# Fitting a minibinder to the glucose-specific EIIA component

How can a pair of helices cover greasy side chains without stranding the charged and polar groups beside them? That is the problem at this site on the bacterial PTS system glucose-specific EIIA component, where valines, leucines and prolines lie among histidines and acidic loops.

The target sequence: MKIPVFSPFSGMVIPIEEVPDPVFSAKMLGDGLAVKPEMGVAVAPVKGRITVLHSAGHAFAVQSDEAPLAVLVHIGLDTVKMKGEGFQIQAKVGDEVEPGQPIVRFDLQAIARAGHSVISPVILPDLPNDVHIEKSSSIRIALGSDVLMTAIFPE

The starting minibinder, 72 residues long: NPADAGLPPEERERRRRKRSIRRSIRRVRRRLQARSRIQRALGGGPSEEDDRKMAPLLADYIMFAEQYHGLN

In silico complex, binder last:
Amino acid sequence: MKIPVFSPFSGMVIPIEEVPDPVFSAKMLGDGLAVKPEMGVAVAPVKGRITVLHSAGHAFAVQSDEAPLAVLVHIGLDTVKMKGEGFQIQAKVGDEVEPGQPIVRFDLQAIARAGHSVISPVILPDLPNDVHIEKSSSIRIALGSDVLMTAIFPE
Amino acid sequence: NPADAGLPPEERERRRRKRSIRRSIRRVRRRLQARSRIQRALGGGPSEEDDRKMAPLLADYIMFAEQYHGLN
Repeated sequence: MKIPVFSPFSGMVIPIEEVPDPVFSAKMLGDGLAVKPEMGVAVAPVKGRITVLHSAGHAFAVQSDEAPLAVLVHIGLDTVKMKGEGFQIQAKVGDEVEPGQPIVRFDLQAIARAGHSVISPVILPDLPNDVHIEKSSSIRIALGSDVLMTAIFPE
Repeated sequence: NPADAGLPPEERERRRRKRSIRRSIRRVRRRLQARSRIQRALGGGPSEEDDRKMAPLLADYIMFAEQYHGLN
């Protein structure tokens, strides 16, 4: 069974090991990729349900309705310290979503002016070791339409 | 922890807190992975009830990641 994880962001693809925050780069939260976004919108990466949406808007999780796969999206690094400034929530916990549906709009310039990286991790936190993740080799990726990662469940 | 020997007291406490948070993250990760295996073994898609049970764990993940970052 192959489940595509569409990119929640448009921008430059960054290997997870290159994220300048050891909680992500050491894969403490699981494997994934990051995107350095060039557009100020984060969209749903899978068909499913929003299970977590931080009240400040800088992090959310979507549970797939097609597989036992959660996707954790963190917008920028240490952006909890912005306390919601520069973030506009577009959805709510419990919403059923399709890939490409906006969840949070954010101000790239506000994040940068606050002194935070805009590099945004996309993590698959619940996958067992026998599930393989096929990662995009693209340098750039388009939100909602391009596959960032594919989860390959053994049969 | 012997690796902390010779460090200032504040640095030793900071490292101890980081290790504690890392252990908490590992516990949450194991529970998330176990849920994924169980759901796959049952052959059904995730249910709304299961999503409600797992949502606090994912929220804890975000919280622990943010706390860990603040100790760097």

Every structure and change in binding here comes from computation, not measurement. Each design is compared with the parent sequence, meaning the best one so far.

## D51->R

If we introduce D51->R, should we expect the binder to improve? No, expect a decline. D51, in the binder's second helix, forms a salt bridge with target R49. Arginine pairs with target D65 instead, but puts a positive charge beside R49, apparently a poor trade in this background.

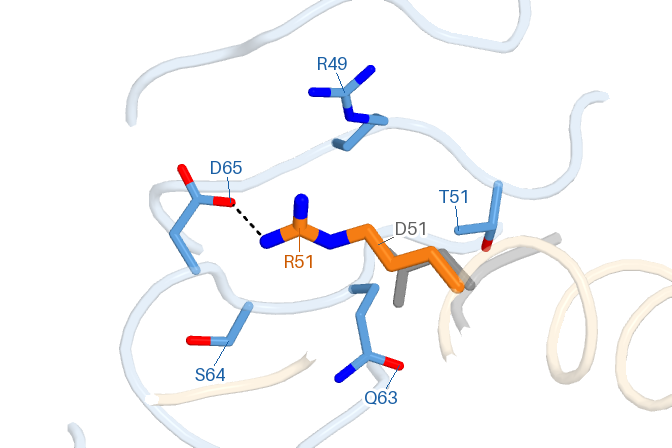
D51->R near target R49, Q63 and D65, with the old side chain gray, the new one orange and target residues blue. Each close-up shows one of several predicted models, with close polar atoms joined by dashes; the text goes by what most predictions agree on, which may be fewer bonds.

## I62->Y

Does I62->Y strengthen the binder's hold? No, predicted binding gets far weaker. I62, in the second helix, rests against target A59 and L72. The tyrosine design cannot be placed reliably, perhaps because the ring is too large.

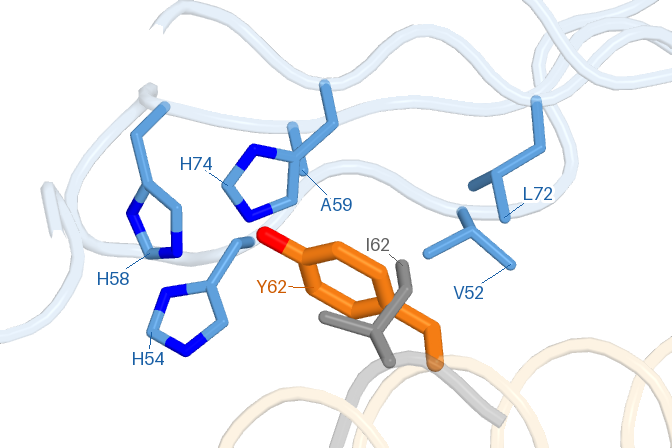
I62->Y beside target V52, A59 and L72.

## R22->K

Would the R22->K design lose grip on the target? Yes, its modelled grip loosens sharply. Both side chains reach from the first helix to target M28, although binder I25, R40 and Y61 lose some packing. These shifts do not readily explain so large a drop.

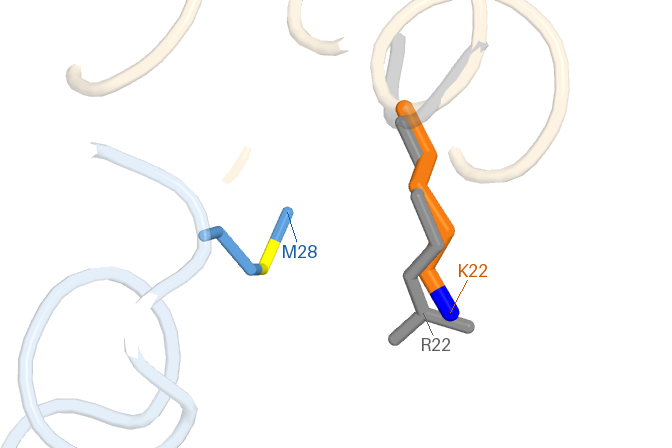
R22->K against target M28.

## I62->T/A65->S

Would I62->T/A65->S mature affinity? No, it severely erodes predicted affinity. In the parent sequence, I62 meets target A59 and L72, while A65, a turn along, meets target V23. No dependable arrangement emerges afterward. Hydroxyls may suit this greasy surface poorly, but neither substitution can be blamed alone.

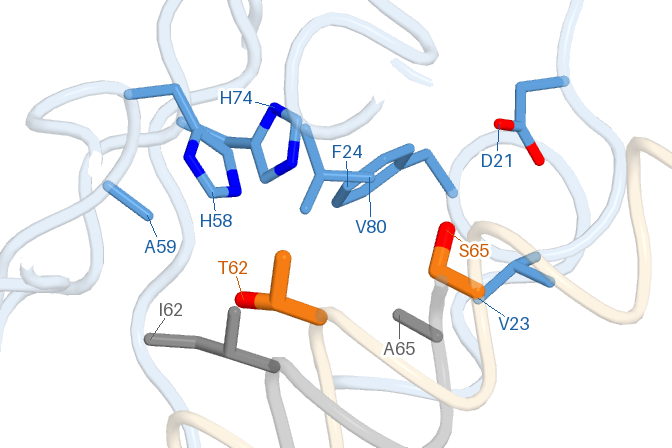
I62->T/A65->S near target V23, H58 and A59.

## E66->D

Should we expect E66->D to improve the binder? Yes, improvement is expected, and this becomes the parent sequence. In the second helix, E66 hydrogen-bonds to target H58 and touches V80. Aspartate keeps both and adds a hydrogen bond to target H74, suggesting that the shorter chain positions its carboxylate better between the histidines.

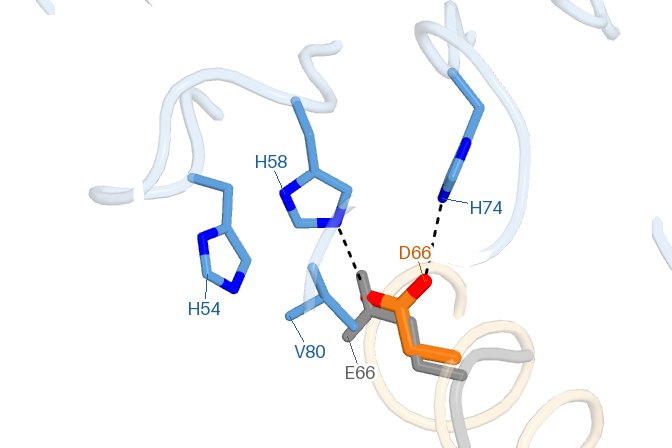
E66->D among target H58, H74 and V80.

## D51->L/N72->L

Does D51->L/N72->L strengthen binding? Yes, predicted binding strengthens, and both substitutions carry forward. L51 gives up the salt bridge but still lies against target R49 and Q63. At the binder's tail, leucine settles onto target D21 and P22, which asparagine only grazes. Nonpolar packing may help at either position.

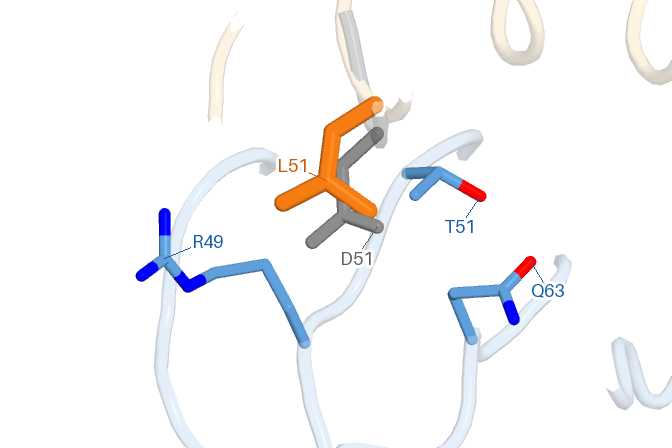
D51->L beside target R49, T51 and Q63.

## D50->Y/L51->R

Would D50->Y/L51->R loosen the binder's grip? No, its computed grip tightens, and both join the parent sequence. D50 has no lasting partner, whereas tyrosine reaches target P68. R51 forms a salt bridge with target D65 and a backbone hydrogen bond with Q63, despite the nearby charge of R49. Since D51->R alone fares worse, the ring against proline may be what helps, though it is not tested separately.

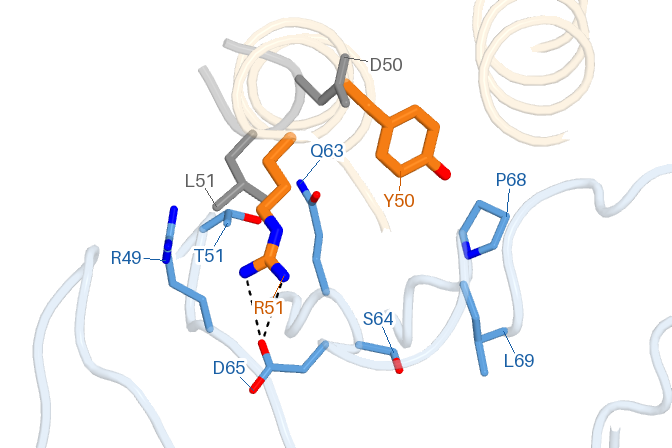
D50->Y/L51->R near target R49, Q63, D65 and P68.

## H69->M

Is H69->M an affinity-maturing substitution? No, predicted affinity falls steeply. Late in the second helix, H69 hydrogen-bonds to target D21 and touches D78. Methionine turns to target V23 and F24, and that greasy contact seemingly cannot replace the polar one.

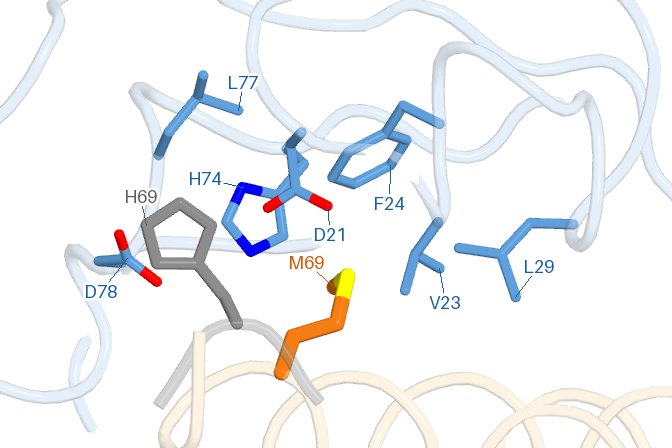
H69->M among target D21, V23, F24 and D78.

## L72->N

If we introduce L72->N, should the binder improve? No, expect no meaningful change, so leucine stays. It leans on target P22, while asparagine only brushes that loop. The tail seems to matter little, hinting that position 51 drives the gain from D51->L/N72->L.

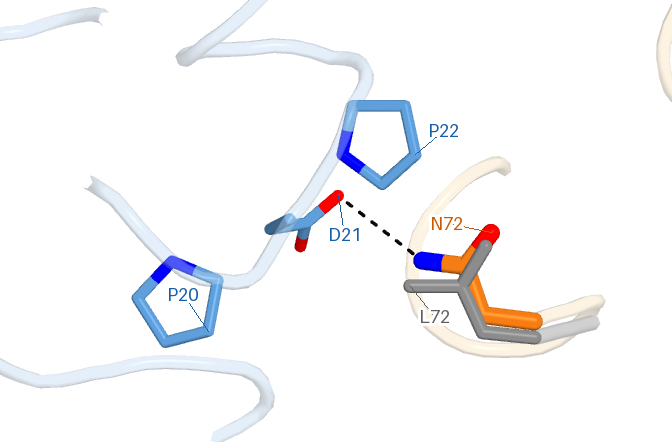
L72->N beside target D21 and P22.

## A59->L

Does A59->L give the binder a stronger hold? No, modelled binding is much weaker. Both alanine and leucine touch target V52 from the second helix, so the contacts offer no explanation. Crowding is one possibility.

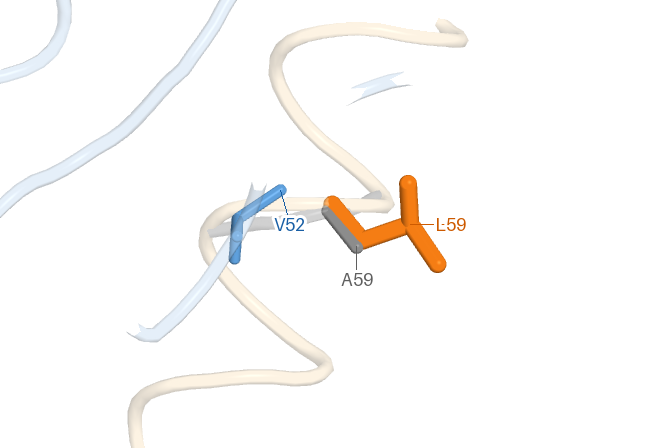
A59->L against target V52.

## D66->L

If the D66->L design were made, would it lose grip? Yes, a large loss is predicted, with no trustworthy placement on the target. Leucine cannot reproduce aspartate's hydrogen bonds to target H58 and H74, which probably accounts for the loss.

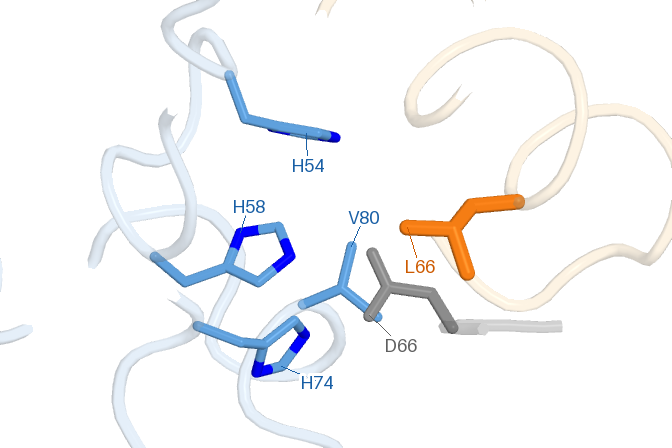
D66->L laid onto the parent sequence's pose, near target H58, H74 and V80.

## H69->Q

Would H69->Q count as maturing affinity? No, computed affinity stays flat, and histidine remains. Glutamine preserves the hydrogen bond to target D21 and adds one to the backbone of D78. Set beside methionine, it suggests that hydrogen bonding matters more here than the ring.

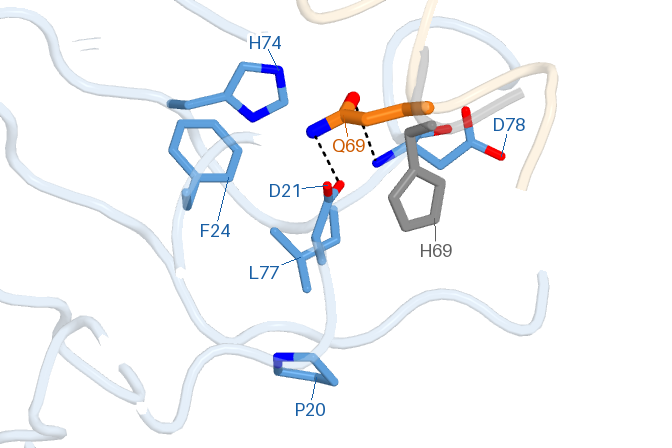
H69->Q near target D21 and D78.

## L58->T/D66->W

Should L58->T/D66->W improve the binder? No, expect a steep decline. In the second helix, L58 covers target A61, Q63, A70 and P125, while D66 bonds to the target histidines. The new design finds no convincing fit. Lost packing, lost hydrogen bonds or tryptophan's bulk could each contribute.

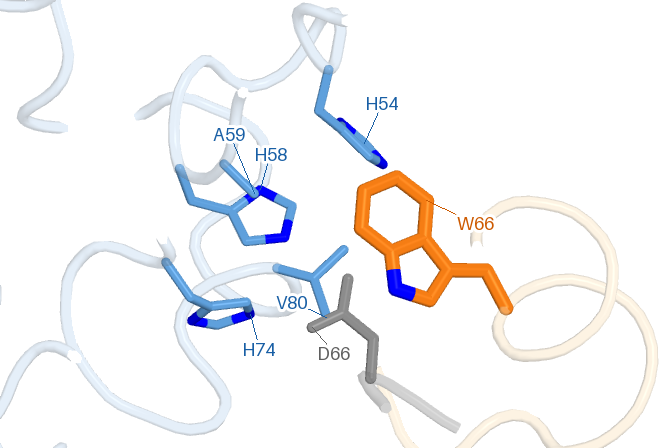
D66->W overlaid on the parent sequence's pose, beside target H58, H74 and V80.

## Y50->F/I62->T

Does Y50->F/I62->T strengthen the hold on the target? No, predicted binding weakens greatly, and the binder's position becomes uncertain. Phenylalanine retains the ring that meets target P68, whereas threonine shrinks and polarizes the side chain facing target A59, F60 and L72. I62->T is the likelier cause, though it never appears alone.

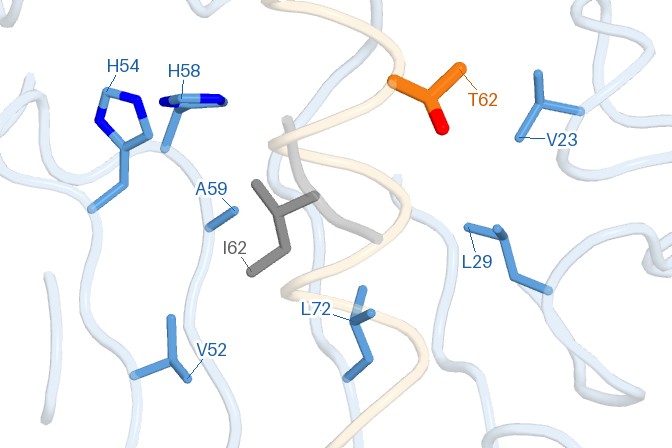
I62->T laid onto the parent sequence's pose, near target V52, A59 and L72.

## Y61->L

Would Y61->L cost the binder its grip? No, the modelled grip tightens, making this the parent sequence. In the second helix, leucine keeps tyrosine's contacts with target L29 and P125, but gives up target L72 and a hydrogen bond to D126. Binder R29 now hydrogen-bonds to the backbone of target L29 and P125, perhaps because the smaller neighbor leaves it room.

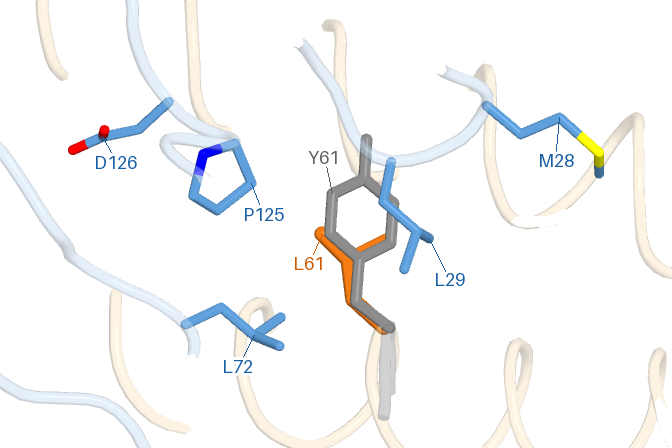
Y61->L among target L29, L72, P125 and D126.

## D66->F/H69->N

Would D66->F/H69->N mature affinity? No, expected affinity erodes badly, and no reliable complex emerges. Phenylalanine cannot make aspartate's bonds to target H58 and H74, and asparagine may fall short of histidine's partner, target D21. Their effects cannot be separated.

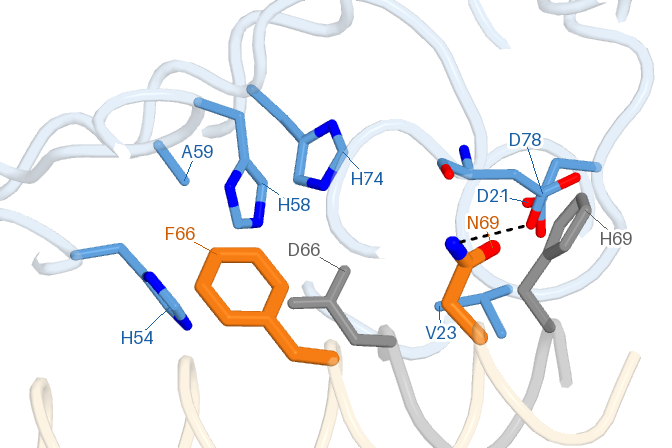
D66->F/H69->N overlaid on the parent sequence's pose, near target D21, H58, H74 and D78.

## R37->I/E48->K

If we introduce R37->I/E48->K, should we expect improvement? No, expect little change, and neither is kept. In the first helix, isoleucine touches target P128 as arginine does. In the second, lysine loses glutamate's salt bridge to target R49. That bridge may be worth little, or the substitutions may offset each other.

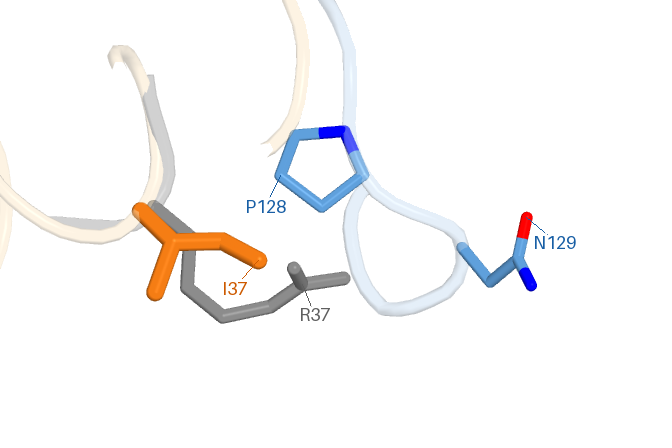
R37->I beside target P128 and N129.

## What this target asks of a binder

The best design overall carries D50->Y/D51->R/Y61->L/E66->D/N72->L and is predicted to bind far better than the start, with a confidently modelled interface.

Its sequence: NPADAGLPPEERERRRRKRSIRRSIRRVRRRLQARSRIQRALGGGPSEEYRRKMAPLLADLIMFADQYHGLL

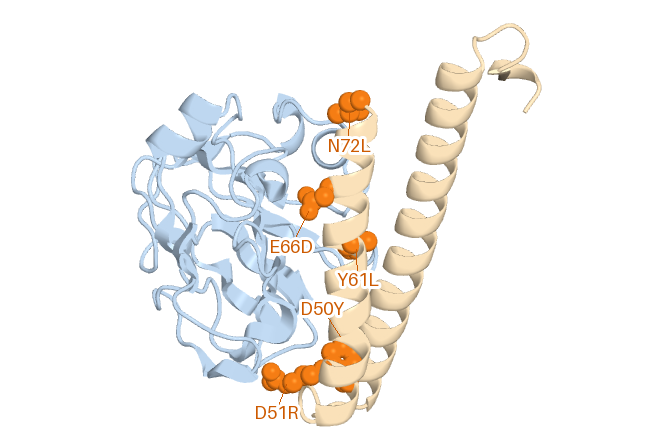
The whole final complex, with the target pale blue, the binder pale orange and side chains that differ from the start as orange spheres.

The predictions favor a second helix with a nonpolar face of modest bulk: L58 over the target's strands, a small A59 against target V52, L61 against target L29 and P125, and I62 against target A59 and L72. Beside that face they favor well-placed polar groups, with aspartate at 66 for target H58 and H74, and histidine or glutamine at 69 for target D21.

On the first helix, arginine is preferred to lysine at 22, next to target M28. Binder Y50 and R51 are favored as a pair, facing target P68 and D65, while binder positions 37, 48 and 72 appear more forgiving. The predictions argue against extra bulk at 59 or 62, greasy replacements at 66 or 69, and probably a polar side chain at 62.